Variants of a minibinder against a Burkholderiales DUF3717 protein

The target is a DUF3717 domain-containing protein from Burkholderiales.

Target sequence: MDITLPELEQAINYWRSLRPSSGEERALSPEVNALATVYALMIFNKARSLPLSDLDQNARQLLEQWRTGTK

Starting 90-residue minibinder: SRVVMKKLIKILEKIKKNGPKEKDVAEFVIVFYEEVYELGLSDGDVYALLSGEDTPDPNTTMADVLSKIVELIDEGKVDKLIEVVKILFN

Predicted structure:
């Protein structure tokens, strides 16, 4: 099973809405930061998709929670 | 915002000094994505500013914007990115 750039963007938007940036420095939540890191690395490496098996357990769990959440 | 602008420029200066290391480029992309999201501009308007084009393409995506940023960094055009950050966040 792969994650695509558009799907990852949707997952990031989901977690951003639940865990908005906070504090005067607008620090990213750990959830948003984890997924945004994957997204940025995909952009850097010119990847349009990535197998879920290449992701660490935390990122996989965040994506699974997004997919099972309401929407 | 001036705080956001300074944060982004600091990362770009690190890239300029050290070369485009994956960690630093990813850091810039992460922060830029979050901060540009808050501006509410269209992805096409942001892309046009980055590319120097006059006419936004309505089919432009955020992935296109971020890919253009990486392209500019790979081409050594970090000073152009600094100017764009000043325009967007000043």
């Amino acid at each position: 099973m792969d994650i695509t750039l558009p799907e990852l963007e949707q997952a990031i938007n989901y977690w951003r809405s639940l865990r908005p940036s906070s504090g005067e420095e607008r620090a990213l939540s750990p959830e948003v930061n984890a997924l945004a890191t994957v997204y940025a690395l995909m952009i850097f490496n010119k990847a349009r998709s990535l197998p879920l098996s290449d992701l660490d357990q935390n990122a996989r769990q965040l994506l699974e929670q997004w997919r099972t959440g309401t929407k | 915002s001036r705080v956001v602008m300074k944060k982004l420029i600091k990362i770009l200066e690190k890239i300029k000094k050290n070369g485009p290391k994956e960690k630093d480029v990813a850091e810039f992309v992460i922060v830029f994505y979050e901060e540009v999201y808050e501006l509410g501009l269209s992805d096409g308007d942001v892309y046009a500013l980055l590319s120097g084009e006059d006419t936004p393409d309505p089919n432009t995506t955020m992935a296109d914007v971020l890919s253009k940023i990486v392209e500019l960094i790979d081409e050594g055009k970090v000073d152009k990115l600094i100017e764009v950050v000043k325009i967007l966040f000043n």

Every structure and binding outcome described here is a computational prediction, and none has been measured.

The first candidate introduces Y33K and M62R into the starting sequence, which serves as the initial working design. Y33, on binder helix 2, rests against target I12 and Y39, while M62, on helix 4, only grazes target E9 and Y39. This variant is predicted to be a far weaker binder. No reliable bound arrangement emerges. Replacing an aromatic ring with a charge beside nonpolar side chains is a plausible cause, although M62R may contribute.

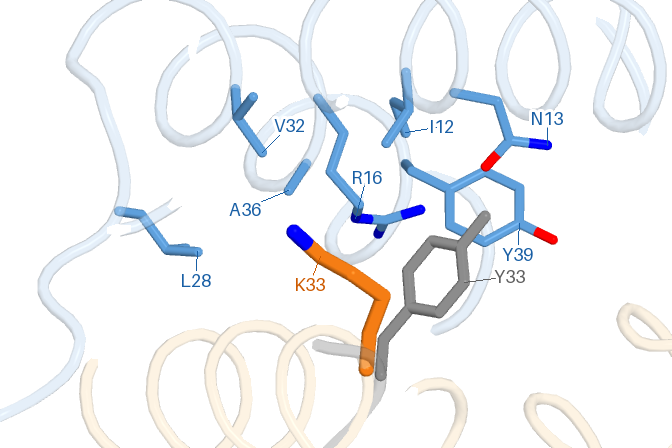
Y33K laid onto the working design's pose near target I12, R16 and Y39, with the old side chain in gray, the new one in orange and target residues in blue. The close-ups each come from a single predicted structure, whose polar contacts are dashed; some don't hold up in repeat predictions, and the text doesn't count them.

P20W changes a binder loop proline that lightly touches target F44. Adding it should make binding much weaker. The tryptophan does lie against target F44, but the binder shifts: helix 1 gains contacts with target E24, E25 and R26, while binder E22, V29 and I30 lose theirs with target F44, A40 and T37, respectively. The large ring appears to make its contact at the cost of unseating helix 2.

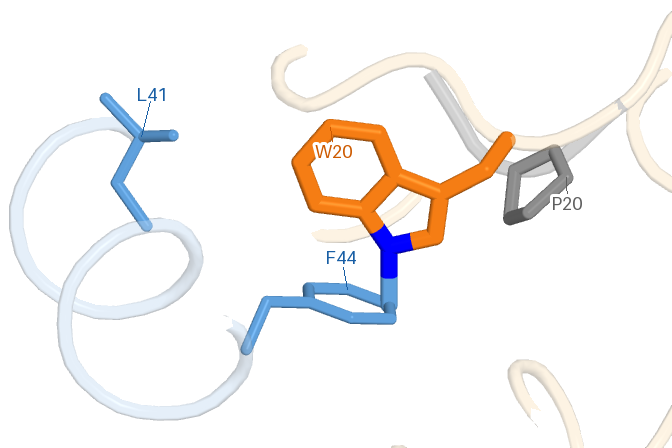
P20W beside target L41 and F44, with the earlier binder laid onto the new pose.

The next candidate combines V3K and Y37L. V3, on binder helix 1, brushes target E25, and Y37, on helix 2, lies against target R16. In the model, the variant looks like a worse binder than the working design. K3 finds no lasting partner, and L37 meets target L28. The pose shifts, adding contacts around target L41, F44 and N45 but separating binder I30 from target A40 and binder Y33 from target I12 and Y39. That lost packing may explain the result, though either mutation could be responsible.

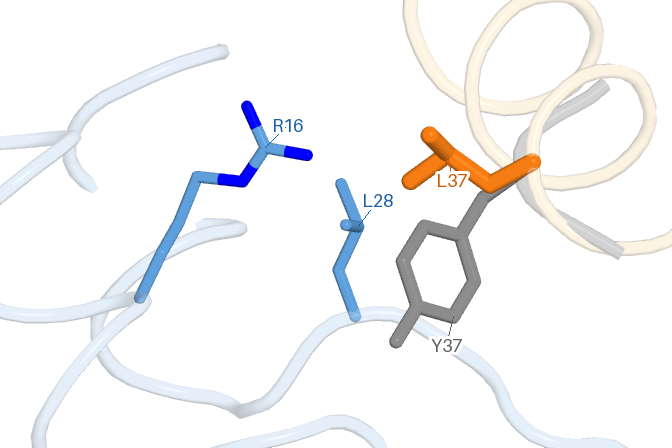
Y37L with target R16 and L28, the earlier binder superimposed on the new pose.

Y37D replaces the same binder tyrosine, which leans on target R16, with a short acidic residue. The result is expected to bind more weakly than the working design. D37 forms a salt bridge with target R16, and binder Y33 gains a hydrogen bond to target N13. These polar contacts apparently do not make up for the ring, perhaps because charged groups must shed water to pair.

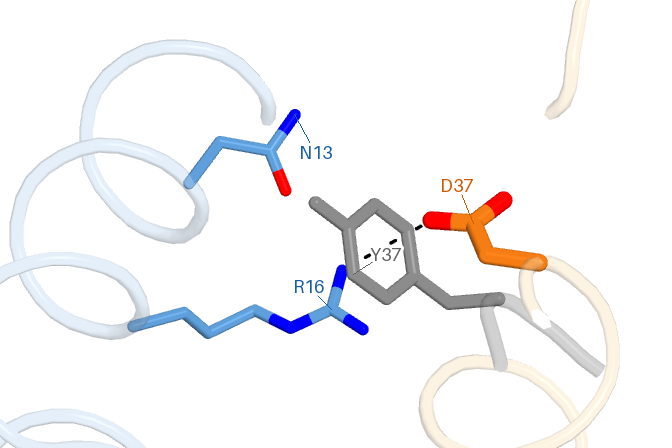
Y37D with target N13 and R16.

E34Q and Y37S together alter two binder neighbors of target R16. E34, on helix 2, forms a salt bridge with that arginine and touches target L28, while Y37 packs alongside the arginine. Adding the pair should weaken binding. Q34 stays against target L28 and hydrogen bonds to the backbone of target R26, S37 hydrogen bonds to target R16, and binder V70 reaches target I43. The cost could come from losing the ring, the charge pair or both.

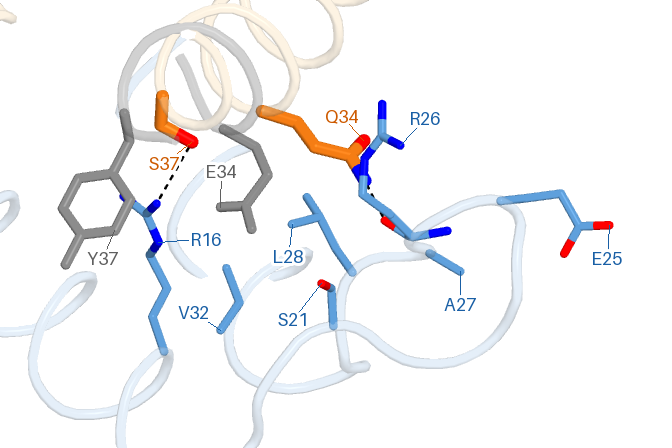
E34Q and Y37S among target residues including R16, R26 and L28.

Y37S alone removes the ring from beside target R16 and leaves binder E34 in place. This variant also looks worse than the working design in the prediction. The serine again hydrogen bonds to target R16, but probably offers too little surface to replace tyrosine. Since Y37S suffices for a loss here, the previous result cannot be pinned on E34Q.

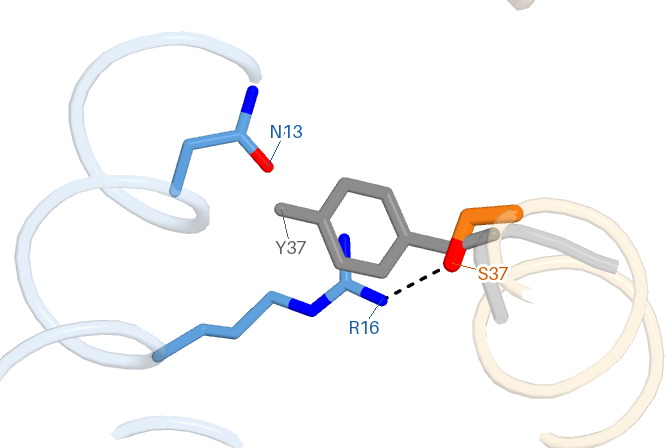
Y37S with target N13 and R16.

The following candidate carries V29L and L81V. V29, on binder helix 2, sits against target A40, and L81, on helix 5, has no persistent contact with the target. The variant is predicted to be a far stronger binder. L29 keeps the contact with target A40 and extends to target I43, while V81 still has no steady partner. Fuller coverage of this nonpolar patch by the longer side chain is the likeliest explanation, but neither mutation is tested alone. Both are carried into the working design.

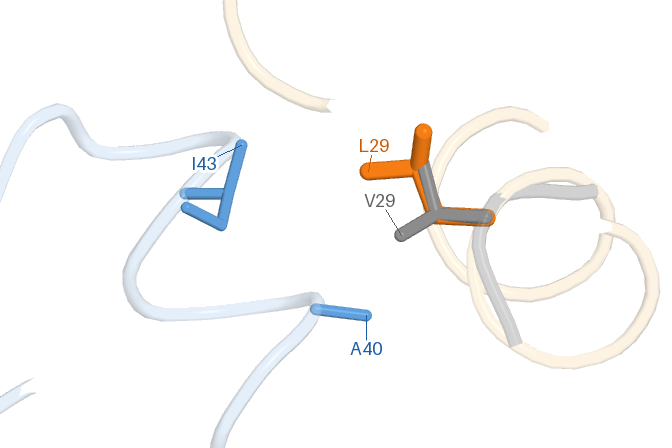
V29L with target A40 and I43.

V25L makes the same substitution one turn earlier on binder helix 2, where the valine contacts target F44. Adding it should make binding much weaker. L25 still meets target F44, but binder L29, I30 and Y33 lose contact with target I43, A40 and I12, respectively. New contacts with target E24, R26 and L28 do not compensate. There seems to be little spare room beside the phenylalanine, so extra bulk may lever the helix away.

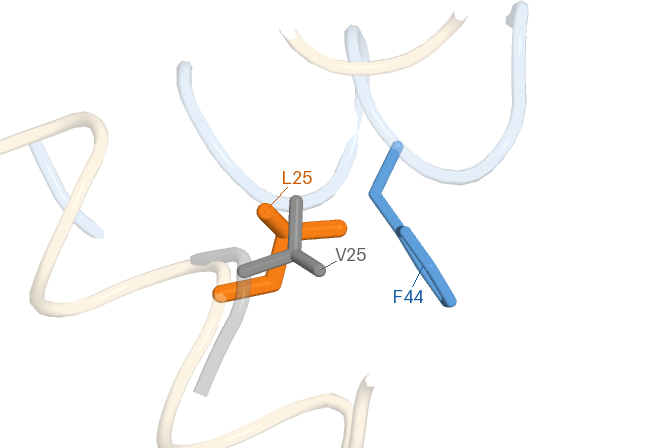
V25L beside target F44.

L29K and Y33F change the binder leucine that covers target A40 and I43 and the tyrosine that meets target I12 and Y39. As modelled, this looks like a far worse binder than the working design. The binder cannot be placed on the target with confidence. Lysine on a nonpolar patch is the more obvious suspect, since phenylalanine preserves the ring, but the two effects are not separated.

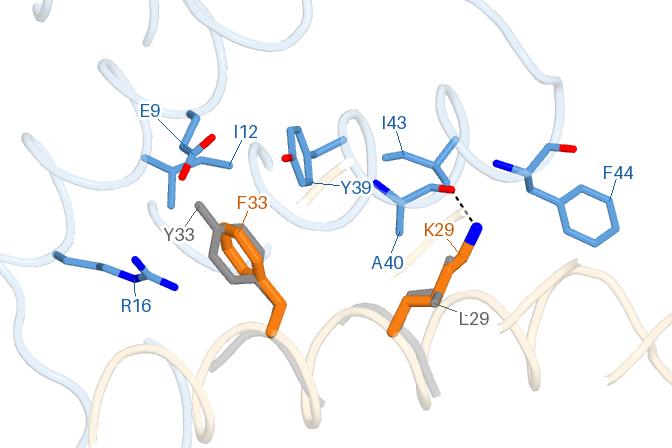
Y33F and L29K with target residues including I12, Y39, A40 and I43.

I30E puts an acid on binder helix 2 where isoleucine spans target A36, T37 and A40. The variant is computed to be a much weaker binder. E30 retains the first two partners and hydrogen bonds to target T37, but no longer packs against target A40. Binder A26 gains contact with target L41, whereas binder E34 loses its links to target R16 and S21. One hydrogen bond is probably poor repayment for holding a carboxylate against a largely nonpolar surface.

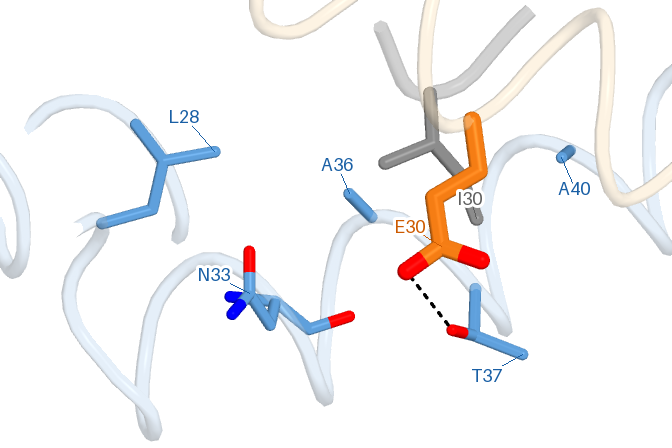
I30E with target residues including A36, T37 and A40.

E22Y is paired with M62H. E22, on binder helix 2, lies across target L41 and F44, and M62 skims target E9 and Y39. Together the mutations should weaken binding greatly. Y22 keeps both partners and adds a hydrogen bond to target N45, H62 settles against target E9, and binder D43 is no longer close to that like-charged glutamate. These changes appear favorable, so the contacts do not explain the outcome.

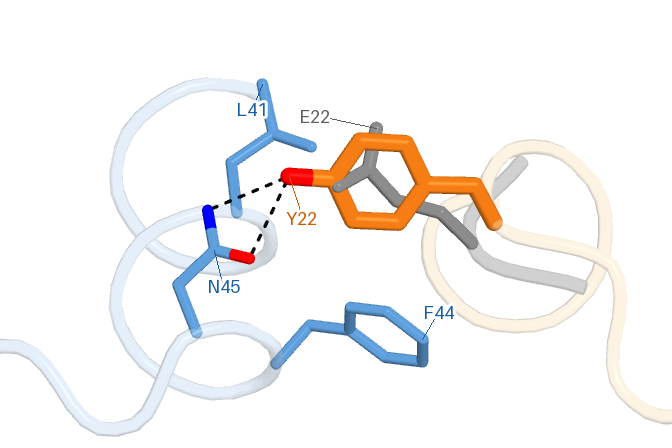
E22Y with target L41, F44 and N45.

Y33R and L66R replace two binder residues that share target Y39. Y33 also touches target I12, and L66, on helix 4, also touches target I43. The prediction makes this variant look far worse than the working design. It yields no dependable complex. As with the lysines tried at binder positions 29 and 33, positive charge probably suits this hydrophobic surface poorly, although each of those candidates contains two mutations.

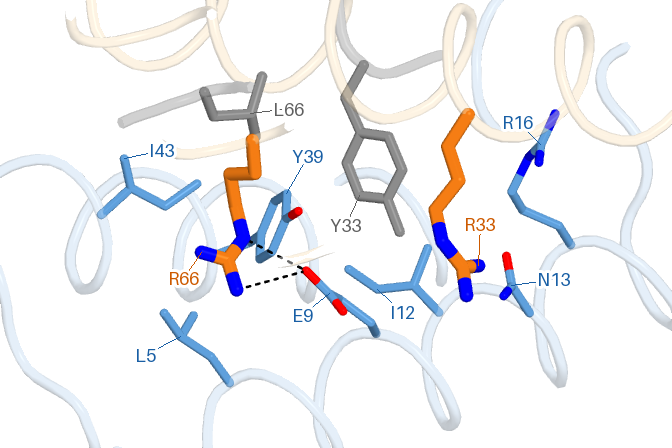
L66R and Y33R with target residues including I12, Y39 and I43.

E35Q neutralizes a glutamate on binder helix 2 that lies against target R26 and forms a salt bridge with it. The variant is predicted to be about as effective a binder as the working design, and it is not adopted. Q35 makes only glancing contact with target E25 and R26. Binder E38 now forms a salt bridge with that arginine, which suggests that one acid can stand in for the other.

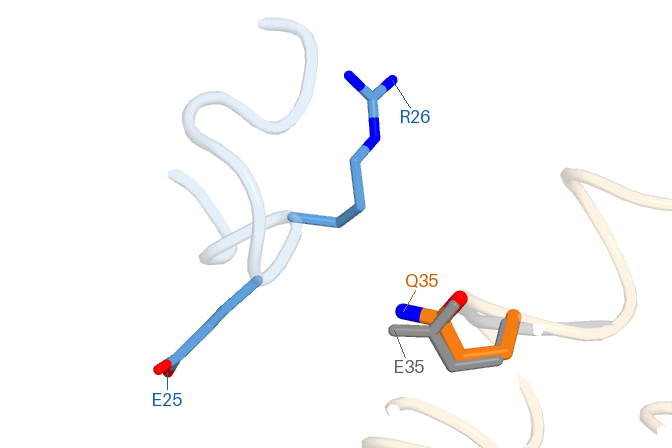
E35Q with target E25 and R26.

S67H and V70E both fall on binder helix 4. S67 just reaches target I43, and V70 lies at the fringe of target I43, F44 and K46. Adding them should make binding weaker. H67 rests on target I43, E70 forms a salt bridge with target K46, and binder A63 meets target L5. The added contacts do not account for the loss, though a charge close to nonpolar side chains may carry a cost.

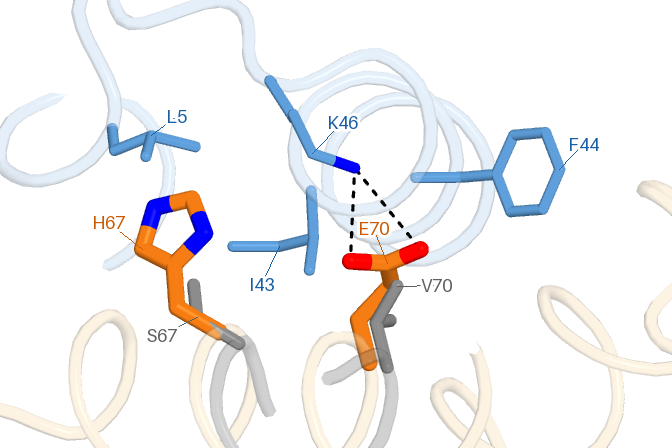
V70E and S67H with target L5, I43, F44 and K46.

Y37S returns, now together with L49V. Binder Y37 still lies against target R16, while L49, on helix 3, makes no sustained target contact. The modelled variant looks neither better nor worse than the working design, which stays unchanged. S37 scarcely reaches target R16, and V49 gains no stable partner. The ring is therefore not always needed. Packing by binder L29 may make its loss easier to tolerate, or L49V may compensate indirectly.

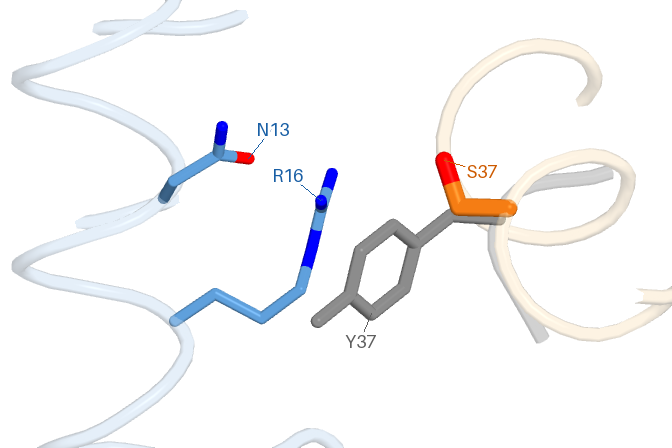
Y37S in this candidate, with target N13 and R16.

L29E and E38D change two residues of binder helix 2, the leucine on target A40 and I43 and a glutamate lying along target R26. This variant is expected to be a weaker binder. E29 keeps only marginal contact with the leucine's partners, while D38 forms a salt bridge with target R26 and binder A63 touches target L5. Lost hydrophobic packing at position 29 is the probable cause, although E38D is not tested separately.

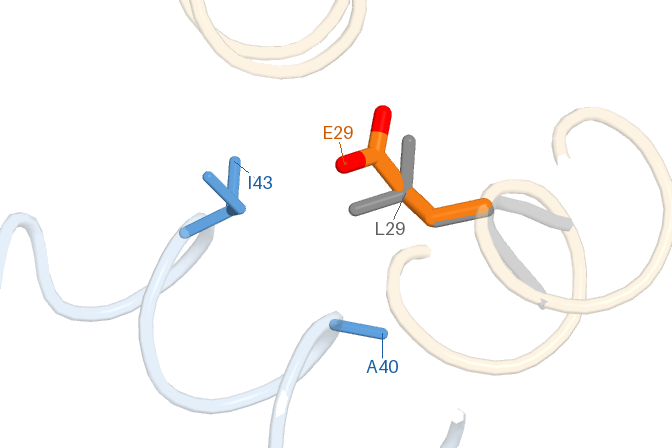
L29E with target A40 and I43.

E34N shortens and neutralizes the binder glutamate that forms a salt bridge with target R16, hydrogen bonds to target S21 and touches target L28. Adding it should make binding tighter, and it joins the working design. N34 hydrogen bonds to target R16 and remains against target L28. Binder Y33 now also contacts target R16, and binder V3 and V4 meet target E24 and R26, respectively. The shorter amide may let its neighbors settle closer while preserving a polar link to the arginine.

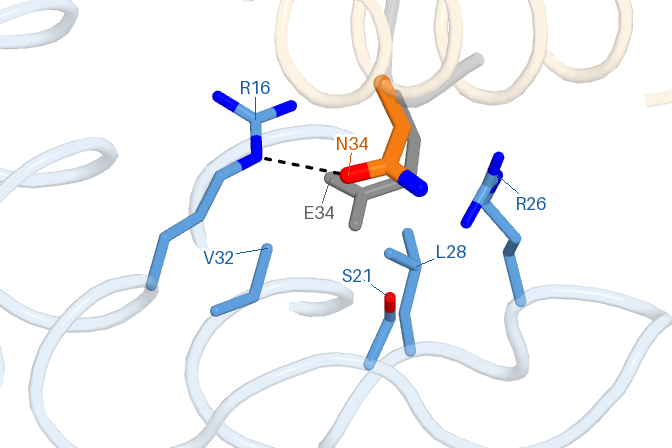
E34N with target residues including R16, S21 and L28.

E38N makes the same substitution one turn further along binder helix 2, where glutamate hydrogen bonds to target S21 and lies against target R26. In the model, the variant looks like a worse binder than the working design. N38 still touches target R26 but lacks the bond to target S21. Binder N34 gains a hydrogen bond to the backbone of target R26, yet binder V4 and E35 lose their packing on that residue, and binder Y33 leaves target R16. Glutamate's reach, its charge or both probably help hold this target loop.

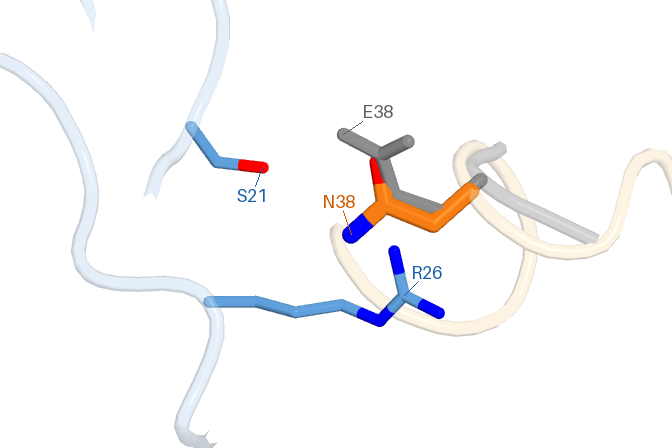
E38N with target S21 and R26.

The best design overall carries V29L, E34N and L81V. It is predicted to bind far better than the starting design, and its interface is modelled with confidence.

Final sequence: SRVVMKKLIKILEKIKKNGPKEKDVAEFLIVFYNEVYELGLSDGDVYALLSGEDTPDPNTTMADVLSKIVELIDEGKVDKVIEVVKILFN

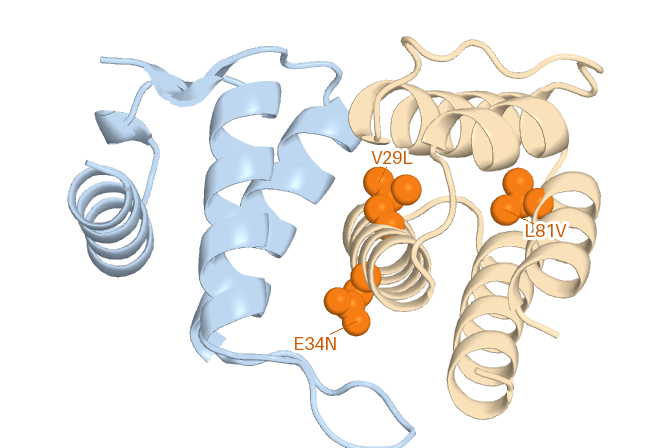
The whole final complex, with the target in pale blue, the binder in pale orange and the side chains changed by V29L, E34N and L81V as orange spheres.

The predictions favor a binder whose helix 2, supported by helix 4, covers the target's nonpolar helical surface with side chains of well-matched size. This means a compact valine at binder position 25 against target F44, leucine at 29 across target A40 and I43, and isoleucine at 30 on target A36, T37 and A40. Tyrosine at 33 and leucine at 66 complete the patch around target I12, Y39 and I43, although both are varied only alongside other mutations.

At the polar edge, the predictions favor a short, neutral asparagine at binder position 34 for target R16 and glutamate at 38 for target S21 and R26. Binder position 35 tolerates losing its charge. Tyrosine is the safest choice at 37, though serine is tolerated in one background. The changes to avoid are charges in the hydrophobic patch and extra bulk at binder positions 20 and 25, beside target F44. A new salt bridge or hydrogen bond does not improve predicted binding in these candidates when it comes at the expense of existing packing.